Designing a nanobody against MJ0944

The target is MJ0944, an uncharacterized protein from the archaeon Methanocaldococcus jannaschii, and the binder is a 120-residue nanobody (VHH). All the structures and binding effects below are computed, and none has been measured in a laboratory.

Target sequence: MLIGILSKKYVKEILELLNEKGELHFSQIHKEIPTHMSSLNRTLNELVKLGLISKRKEDNKQALPKTYYKLTPLGKKALLLYEVEKIIENSKNNQNIIIQIINGKNHNIINAKIVNIHNK

Starting nanobody: QLQLVESGGGLVQPGGSLRLSCEASGFTSDYSVMGWYRQAPGKQRELVAYITYDGDINYADSVKGRFTISRDNAKNTVYLQMNSLRPEDTAIYYCAKRAYTKDYPDEVYWGKGTPVTVSS

Computed backbone of the complex, before any changes:
Amino acid sequence: MLIGILSKKYVKEILELLNEKGELHFSQIHKEIPTHMSSLNRTLNELVKLGLISKRKEDNKQALPKTYYKLTPLGKKALLLYEVEKIIENSKNNQNIIIQIINGKNHNIINAKIVNIHNK
Amino acid sequence: QLQLVESGGGLVQPGGSLRLSCEASGFTSDYSVMGWYRQAPGKQRELVAYITYDGDINYADSVKGRFTISRDNAKNTVYLQMNSLRPEDTAIYYCAKRAYTKDYPDEVYWGKGTPVTVSS
């Protein structure tokens, strides 16, 4: 279940880092994520398996390859759930929220309003 | 100190076999790529084979089917089994490791080299 994976320790930070920085190799990610290398490797492999990030080795048989990670289109869409969570958490109990999600090629946009509606 | 120590080189007849070993010490993580390069007299250093932590393996076309790379993570050691050796395999063989340290998070480290001579 996507929400379950997105709630795991450091997953938000990893996805946001890749969204901000683009493609990074393992040690660049580890520099920003304060966990053991074995735990980071396990988390990255899980995110790859679930299709939220992708893994690329340098295609050069003449050199030891670097392994790079980047956010997939699904991973970019998954970041929307963190934004929706933030909007919900910042709302008050008696406020209505209108959320519009526009999903286009290479873009995901959230339009959200807090609307005071006087209903009985 | 970060160290790669090769062993197992020597003189062998054509058609013979040798097994090279490379022991890595001082590295804080084995999440790396290890491999073998060789340099014949008057030629550029070329990649022979690599093996990733996850077990992905690649060989140069010139050695495919004759050489086998493996690693023993418990001993921090990589091996190159060289079968059906030919005079053109004569070179200095270097162990290489692409590794991550906290100070230099994407460096290739080299051993001193072990000479291999294939001649009648």

The site on the target spans helices (Phe26, Ser27, Met37, Ser38, Asn41, Asn45), strands (Lys55, Lys57, Thr67, Tyr69) and loops (His25, Asp59, and Lys61 through Lys66). Numbering is sequential along each chain and follows no antibody scheme. Each mutant is made from and compared with the parent, meaning the best design at that point.

1. Lys102→Glu and Glu107→Arg, both in CDR3, are together predicted to be beneficial. The starting nanobody cannot be placed reliably on the target, so there are no earlier contacts to compare. Glu102 only grazes target His36 and Met37, and Arg107 has no consistent partner. These contacts do not explain the gain, and neither charge reversal can be credited separately. The mutant becomes the parent.

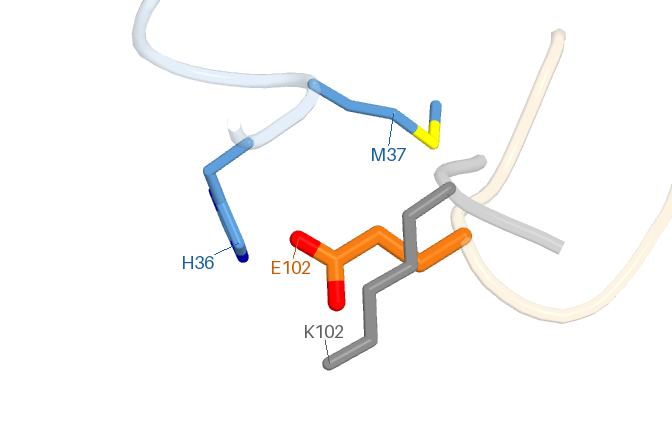
Lys102→Glu beside target His36 and Met37, with the old binder superimposed on the new pose, the old side chain in gray, the new one in orange and target residues in blue. Here and below, any dashes link polar atoms that lie close in one sampled model; the discussion ignores those that don't recur across predictions.

2. Tyr31→Phe in CDR1 is predicted to be neutral. Tyr31 rests against target Asn41, while Phe31 also reaches target Phe26 and Met37, nonpolar neighbors that suit a ring without a hydroxyl. Elsewhere, binder Tyr53 gains a hydrogen bond to target Asn45. The added contacts bring no clear advantage, and the parent is kept.

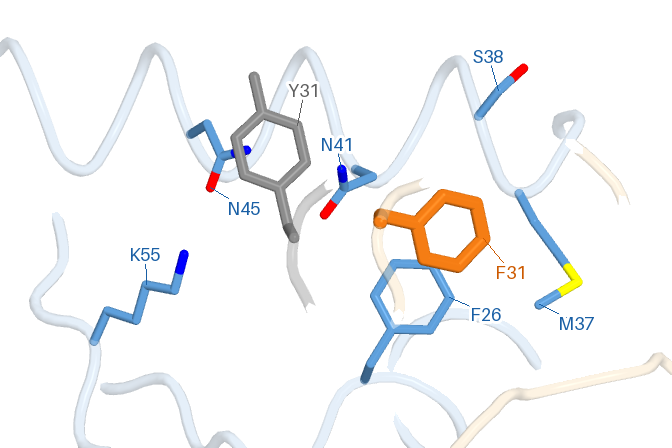
Tyr31→Phe with target Phe26, Met37, Ser38, Asn41, Asn45 and Lys55.

3. Met34→Asp in CDR1 leaves predicted binding about where it was. Both side chains merely brush target Leu64, which may be why trading a nonpolar residue for a charged one matters so little. Binder Tyr31 and Tyr37 gain hydrogen bonds to the target backbone, while binder Asp56 loses its salt bridge to target Lys57. The parent is unchanged.

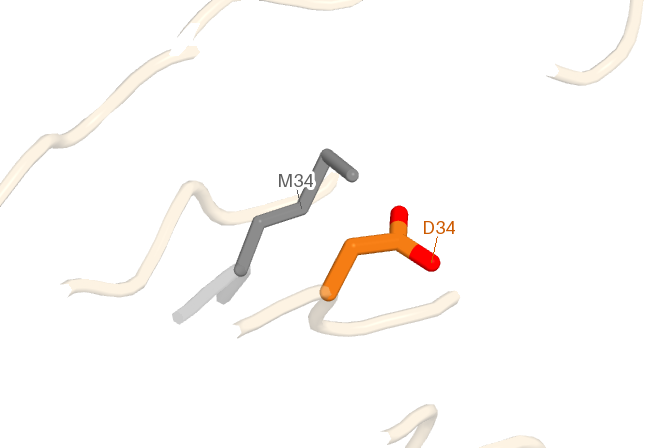
Met34→Asp, with no target residue near enough to be drawn.

4. Tyr31→Phe, Val33→Thr and Met34→Asp in CDR1, combined with Glu102→Gly in CDR3, are favored by the calculation. Position 31 extends its packing from target Asn41 to include Met37 and Ser38. Thr33 keeps valine's contact with target Leu64 but not with Pro65, Asp34 still skims that leucine, and Gly102 gives up glutamate's marginal contacts. Binder Tyr53 also settles against target Phe26, Asn41 and Thr67. The substitutions at 31 and 34 are each neutral alone, so the gain may come from the other two or from the combination. All four are carried forward.

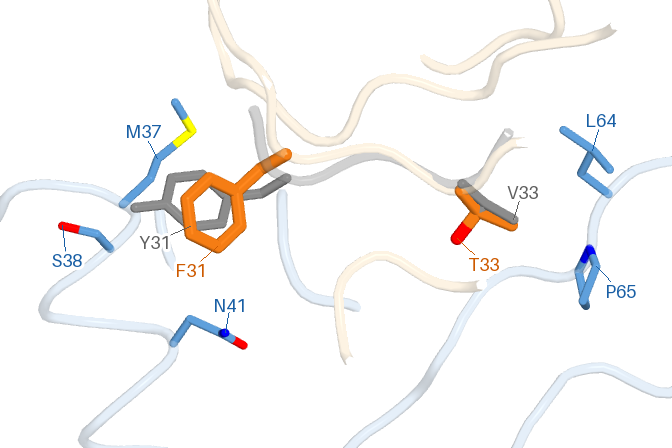
Tyr31→Phe and Val33→Thr with target Met37, Ser38, Asn41, Leu64 and Pro65, the old binder superimposed on the new pose.

5. Thr28→Asp in CDR1 is predicted to diminish binding. Neither residue holds a contact with the target, so the effect is presumably indirect, perhaps through the shape of the loop. Although some packing is gained elsewhere, binder Phe31, Tyr53 and Ala96 lose theirs with target Asn41, Thr67 and Leu64, respectively. Thr28 stays.

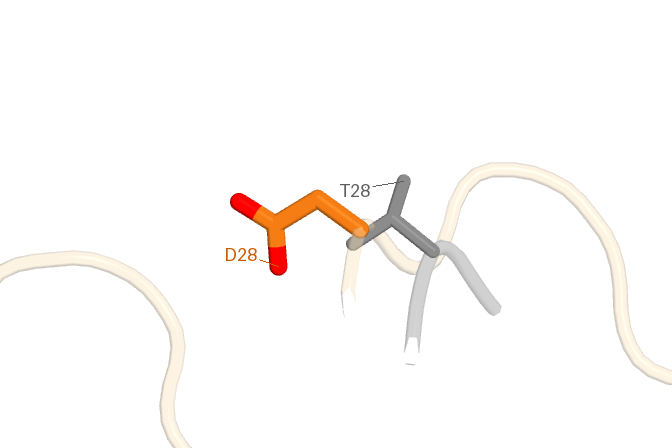
Thr28→Asp, with no target residue within drawing range.

6. Asp106→Tyr in CDR3 is predicted to be deleterious. The aspartate forms a hydrogen bond with target His25 and a salt bridge with target Lys66. Tyrosine lies against both residues but makes neither polar interaction, and binder Phe31 and Tyr53 lose some packing on the target helices. A small acid probably complements this basic spot better than a bulky neutral ring does. Asp106 is retained.

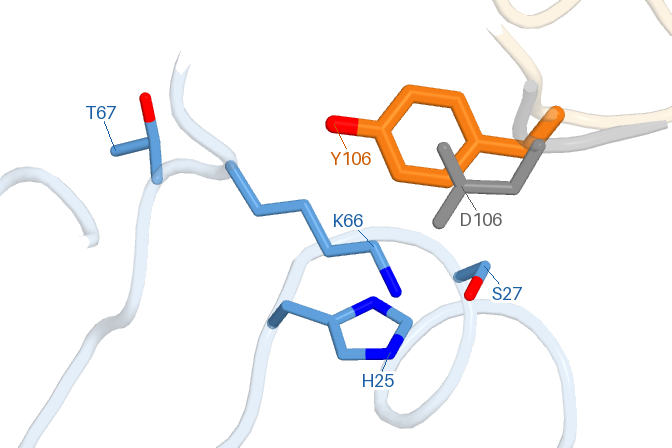
Asp106→Tyr with target His25, Ser27, Lys66 and Thr67, the old binder overlaid on the new pose.

7. Asp54→Leu in CDR2 with Lys97→Met in CDR3 is strongly disfavored by the calculation. In the parent, Asp54 forms a salt bridge with target Lys55, while Lys97 hardly reaches target Leu64. The mutant has no reliable binding geometry. Putting a hydrocarbon in place of the lysine's acidic partner is a plausible cause, but the loss of Lys97 could also contribute. Both substitutions are dropped.

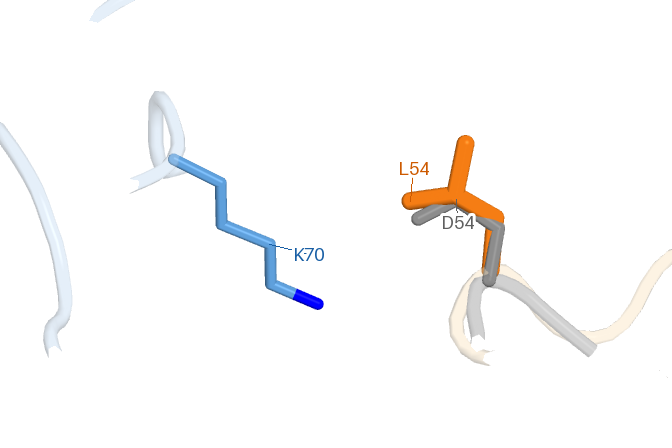
Asp54→Leu with target Lys70, the old binder overlaid on the new pose.

8. Asp56→Trp in CDR2 is predicted to diminish binding sharply. Asp56 makes only glancing contact with target Lys57 in the parent, yet with tryptophan there the complex can no longer be modelled with confidence. The acid may provide longer-range attraction to the target's lysines, or the indole may be too large to fit. A light contact evidently does not make a position free to change, and Asp56 stays.

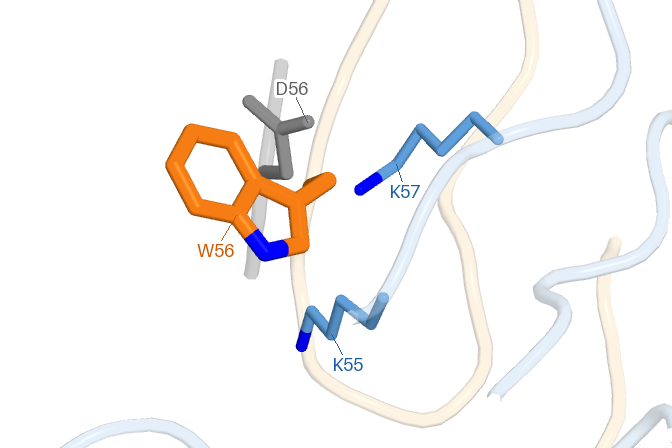
Asp56→Trp with target Lys55 and Lys57.

9. Ala96→Phe, at the base of CDR3, is disfavored by the calculation. The alanine methyl sits against target Leu64, whereas the mutant's placement on the target is uncertain. A phenyl ring probably takes up room that the leucine needs, although there are no dependable new contacts to confirm this. The parent keeps Ala96.

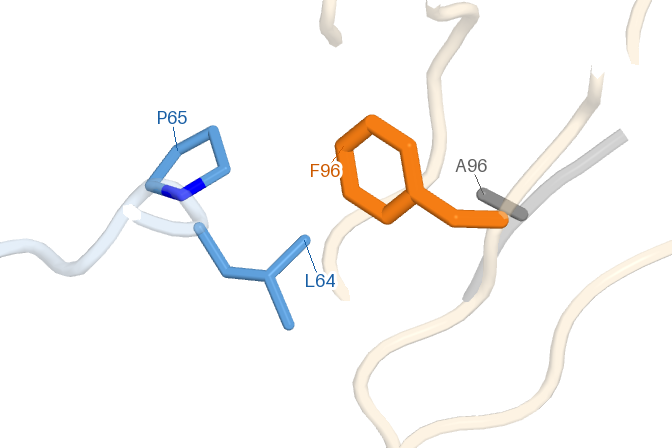
Ala96→Phe with target Leu64 and Pro65.

10. Tyr104→Asp in CDR3 is predicted to boost binding greatly. Neither side chain has a stable contact with the target, and the changes appear in neighboring residues. Binder Arg98 gains a hydrogen bond to the backbone of target Pro65 and no longer sits close to the like charge of target Lys66. Target Ser27 gains packing from binder Pro105 and a hydrogen bond from binder Asp106. The aspartate may therefore act by letting CDR3 adopt a better-fitting shape. This mutant is the new parent.

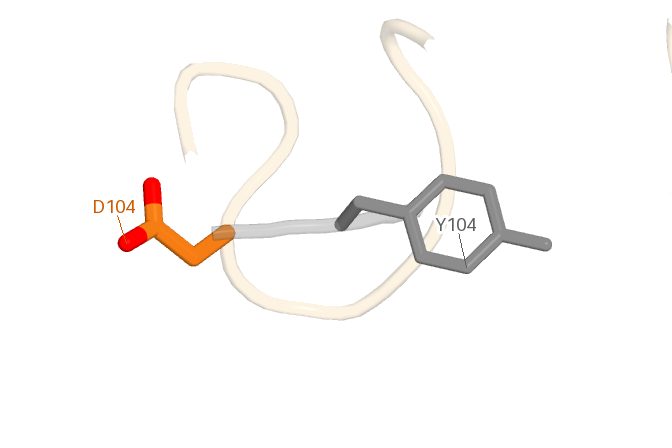
Tyr104→Asp, with no target residue close enough to appear.

11. Phe31→Trp with Thr33→Leu, both in CDR1, is predicted to be slightly deleterious. Trp31 covers the same target residues that Phe31 now does: Phe26, Met37, Ser38 and Asn41. Leu33 keeps the contact with target Leu64 and adds Pro65. Binder Asp54 gains hydrogen bonds, but binder Tyr53 loses its packing with target Phe26 and Thr67 and its hydrogen bond to target Tyr69. The added bulk may nudge Tyr53 out of place. Neither substitution is kept.

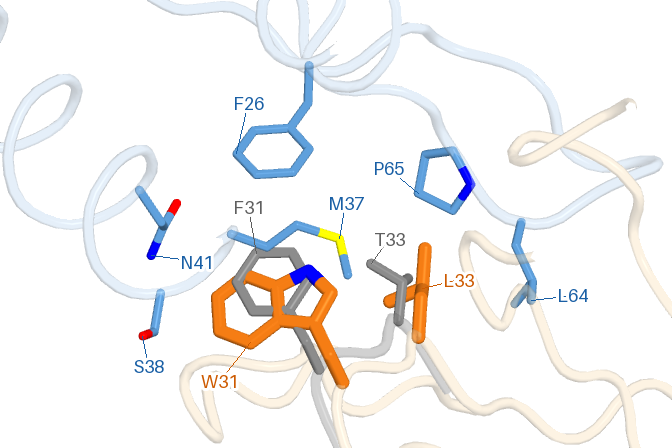
Phe31→Trp and Thr33→Leu with target Phe26, Met37, Ser38, Asn41, Leu64 and Pro65.

12. Tyr50→Phe and Asp54→Gln in CDR2 come out neutral in the calculation. Phe50 lies against target Lys57 and Pro65 just as tyrosine does, suggesting that the hydroxyl contributes little. Gln54 replaces the salt bridge to target Lys55 with hydrogen bonds to that lysine and target Tyr69. An uncharged polar residue thus seems tolerable at 54, at least in this pairing. The parent stands.

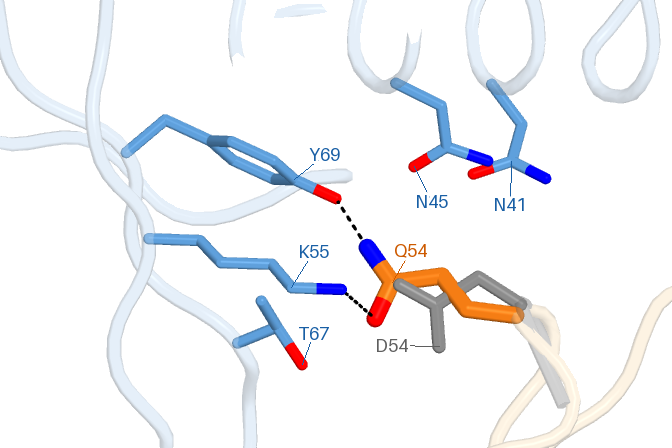
Asp54→Gln with target Asn41, Asn45, Lys55, Thr67 and Tyr69.

13. Gly35→Leu in CDR1 with Tyr50→Ile in CDR2 is predicted to be highly deleterious. Gly35 scarcely touches target Leu64, while Leu35 presses on target Pro65. Ile50 loses the ring's packing with target Lys57 and only just reaches Pro65. Target Leu64 also loses its packing with binder Thr33 and Ala96 and its backbone hydrogen bond with binder Tyr37. The target loop appears to be unseated, whether by bulk at 35, loss of the ring at 50, or both. The mutant is discarded.

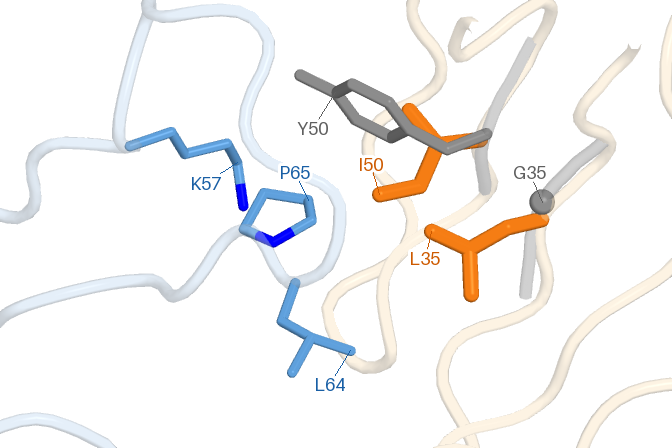
Gly35→Leu and Tyr50→Ile with target Lys57, Leu64 and Pro65.

14. Asn58→Lys in CDR2 is predicted to boost binding. Asparagine has no steady partner, whereas the longer, positively charged lysine forms a salt bridge with target Asp59, an acid in an otherwise lysine-rich site. Target Lys57 also trades its packing with binder Tyr50 for packing with binder Thr52 and a salt bridge to binder Asp54. Better charge pairing probably accounts for the gain, and Lys58 joins the parent.

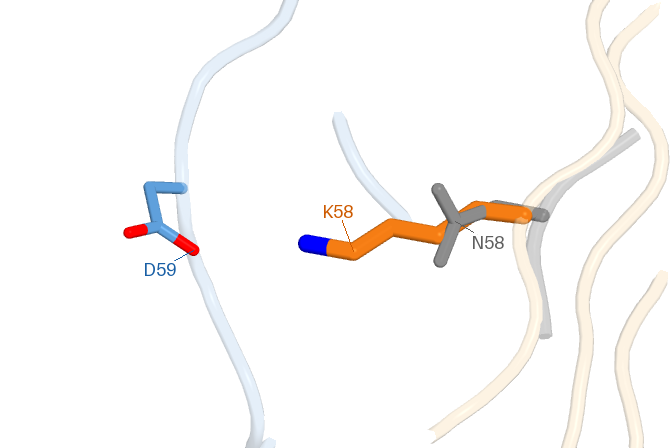
Asn58→Lys with target Asp59.

15. Asp34→Met in CDR1 with Arg107→Ile in CDR3 is heavily disfavored by the calculation. Position 34 only brushes target Leu64 either way, and neither residue at 107 engages the target, so direct contacts do not explain the result. Elsewhere, binder Arg98 and Asp106 lose their hydrogen bonds to target Pro65 and Ser27, which hints at a disturbed CDR3. Met34 and Asp34 are about equivalent in mutant 3, but that is a different background, so Ile107 cannot be blamed alone. The parent is retained.

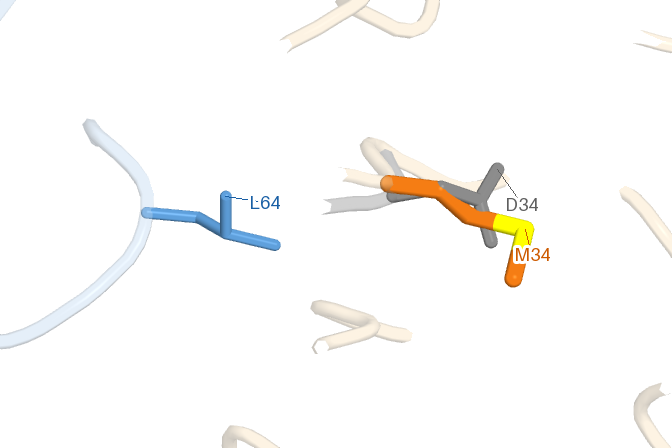
Asp34→Met with target Leu64.

The best design overall is mutant 14. Relative to the start, it carries Tyr31→Phe, Val33→Thr, Met34→Asp, Asn58→Lys, Lys102→Gly, Tyr104→Asp and Glu107→Arg. It is predicted to bind far better than the starting nanobody, and its interface is modelled with confidence.

Final nanobody: QLQLVESGGGLVQPGGSLRLSCEASGFTSDFSTDGWYRQAPGKQRELVAYITYDGDIKYADSVKGRFTISRDNAKNTVYLQMNSLRPEDTAIYYCAKRAYTGDDPDRVYWGKGTPVTVSS

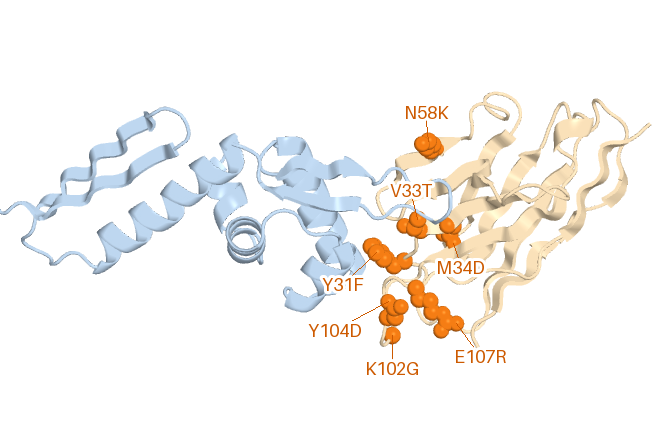
The whole final complex, with the target in pale blue, the binder in pale orange and the side chains that differ from the start as orange spheres.

The predictions favor a binder that cradles the target loop around Leu64 and Pro65. Binder Thr33, Ala96, Arg98, Val108 and framework Tyr37 surround the leucine, Tyr37 and Arg98 hydrogen bond to the loop's backbone, and Tyr50 rests on the proline. A small residue is preferred at binder position 96. Glycine at 35 with an aromatic ring at 50 is also the safer choice, though that evidence comes from paired substitutions. Against the target's helices, the favored design presents the aromatic rings of Phe31, Tyr53 and Tyr100, and enlarging 31 and 33 together does not help.

Around this core, the calculation favors matched charges: binder Asp54 and Asp56 facing target Lys55 and Lys57, binder Lys58 facing target Asp59, and binder Asp106 beside target Ser27 and Lys66. Glutamine appears acceptable at 54, but every mutant that puts a large hydrophobic or aromatic residue at 54, 56 or 106 is disfavored. Binder positions with little or no direct contact matter too, and there the predictions favor aspartate over tyrosine at 104, keeping Asp34 and Arg107 together, and avoiding aspartate at 28.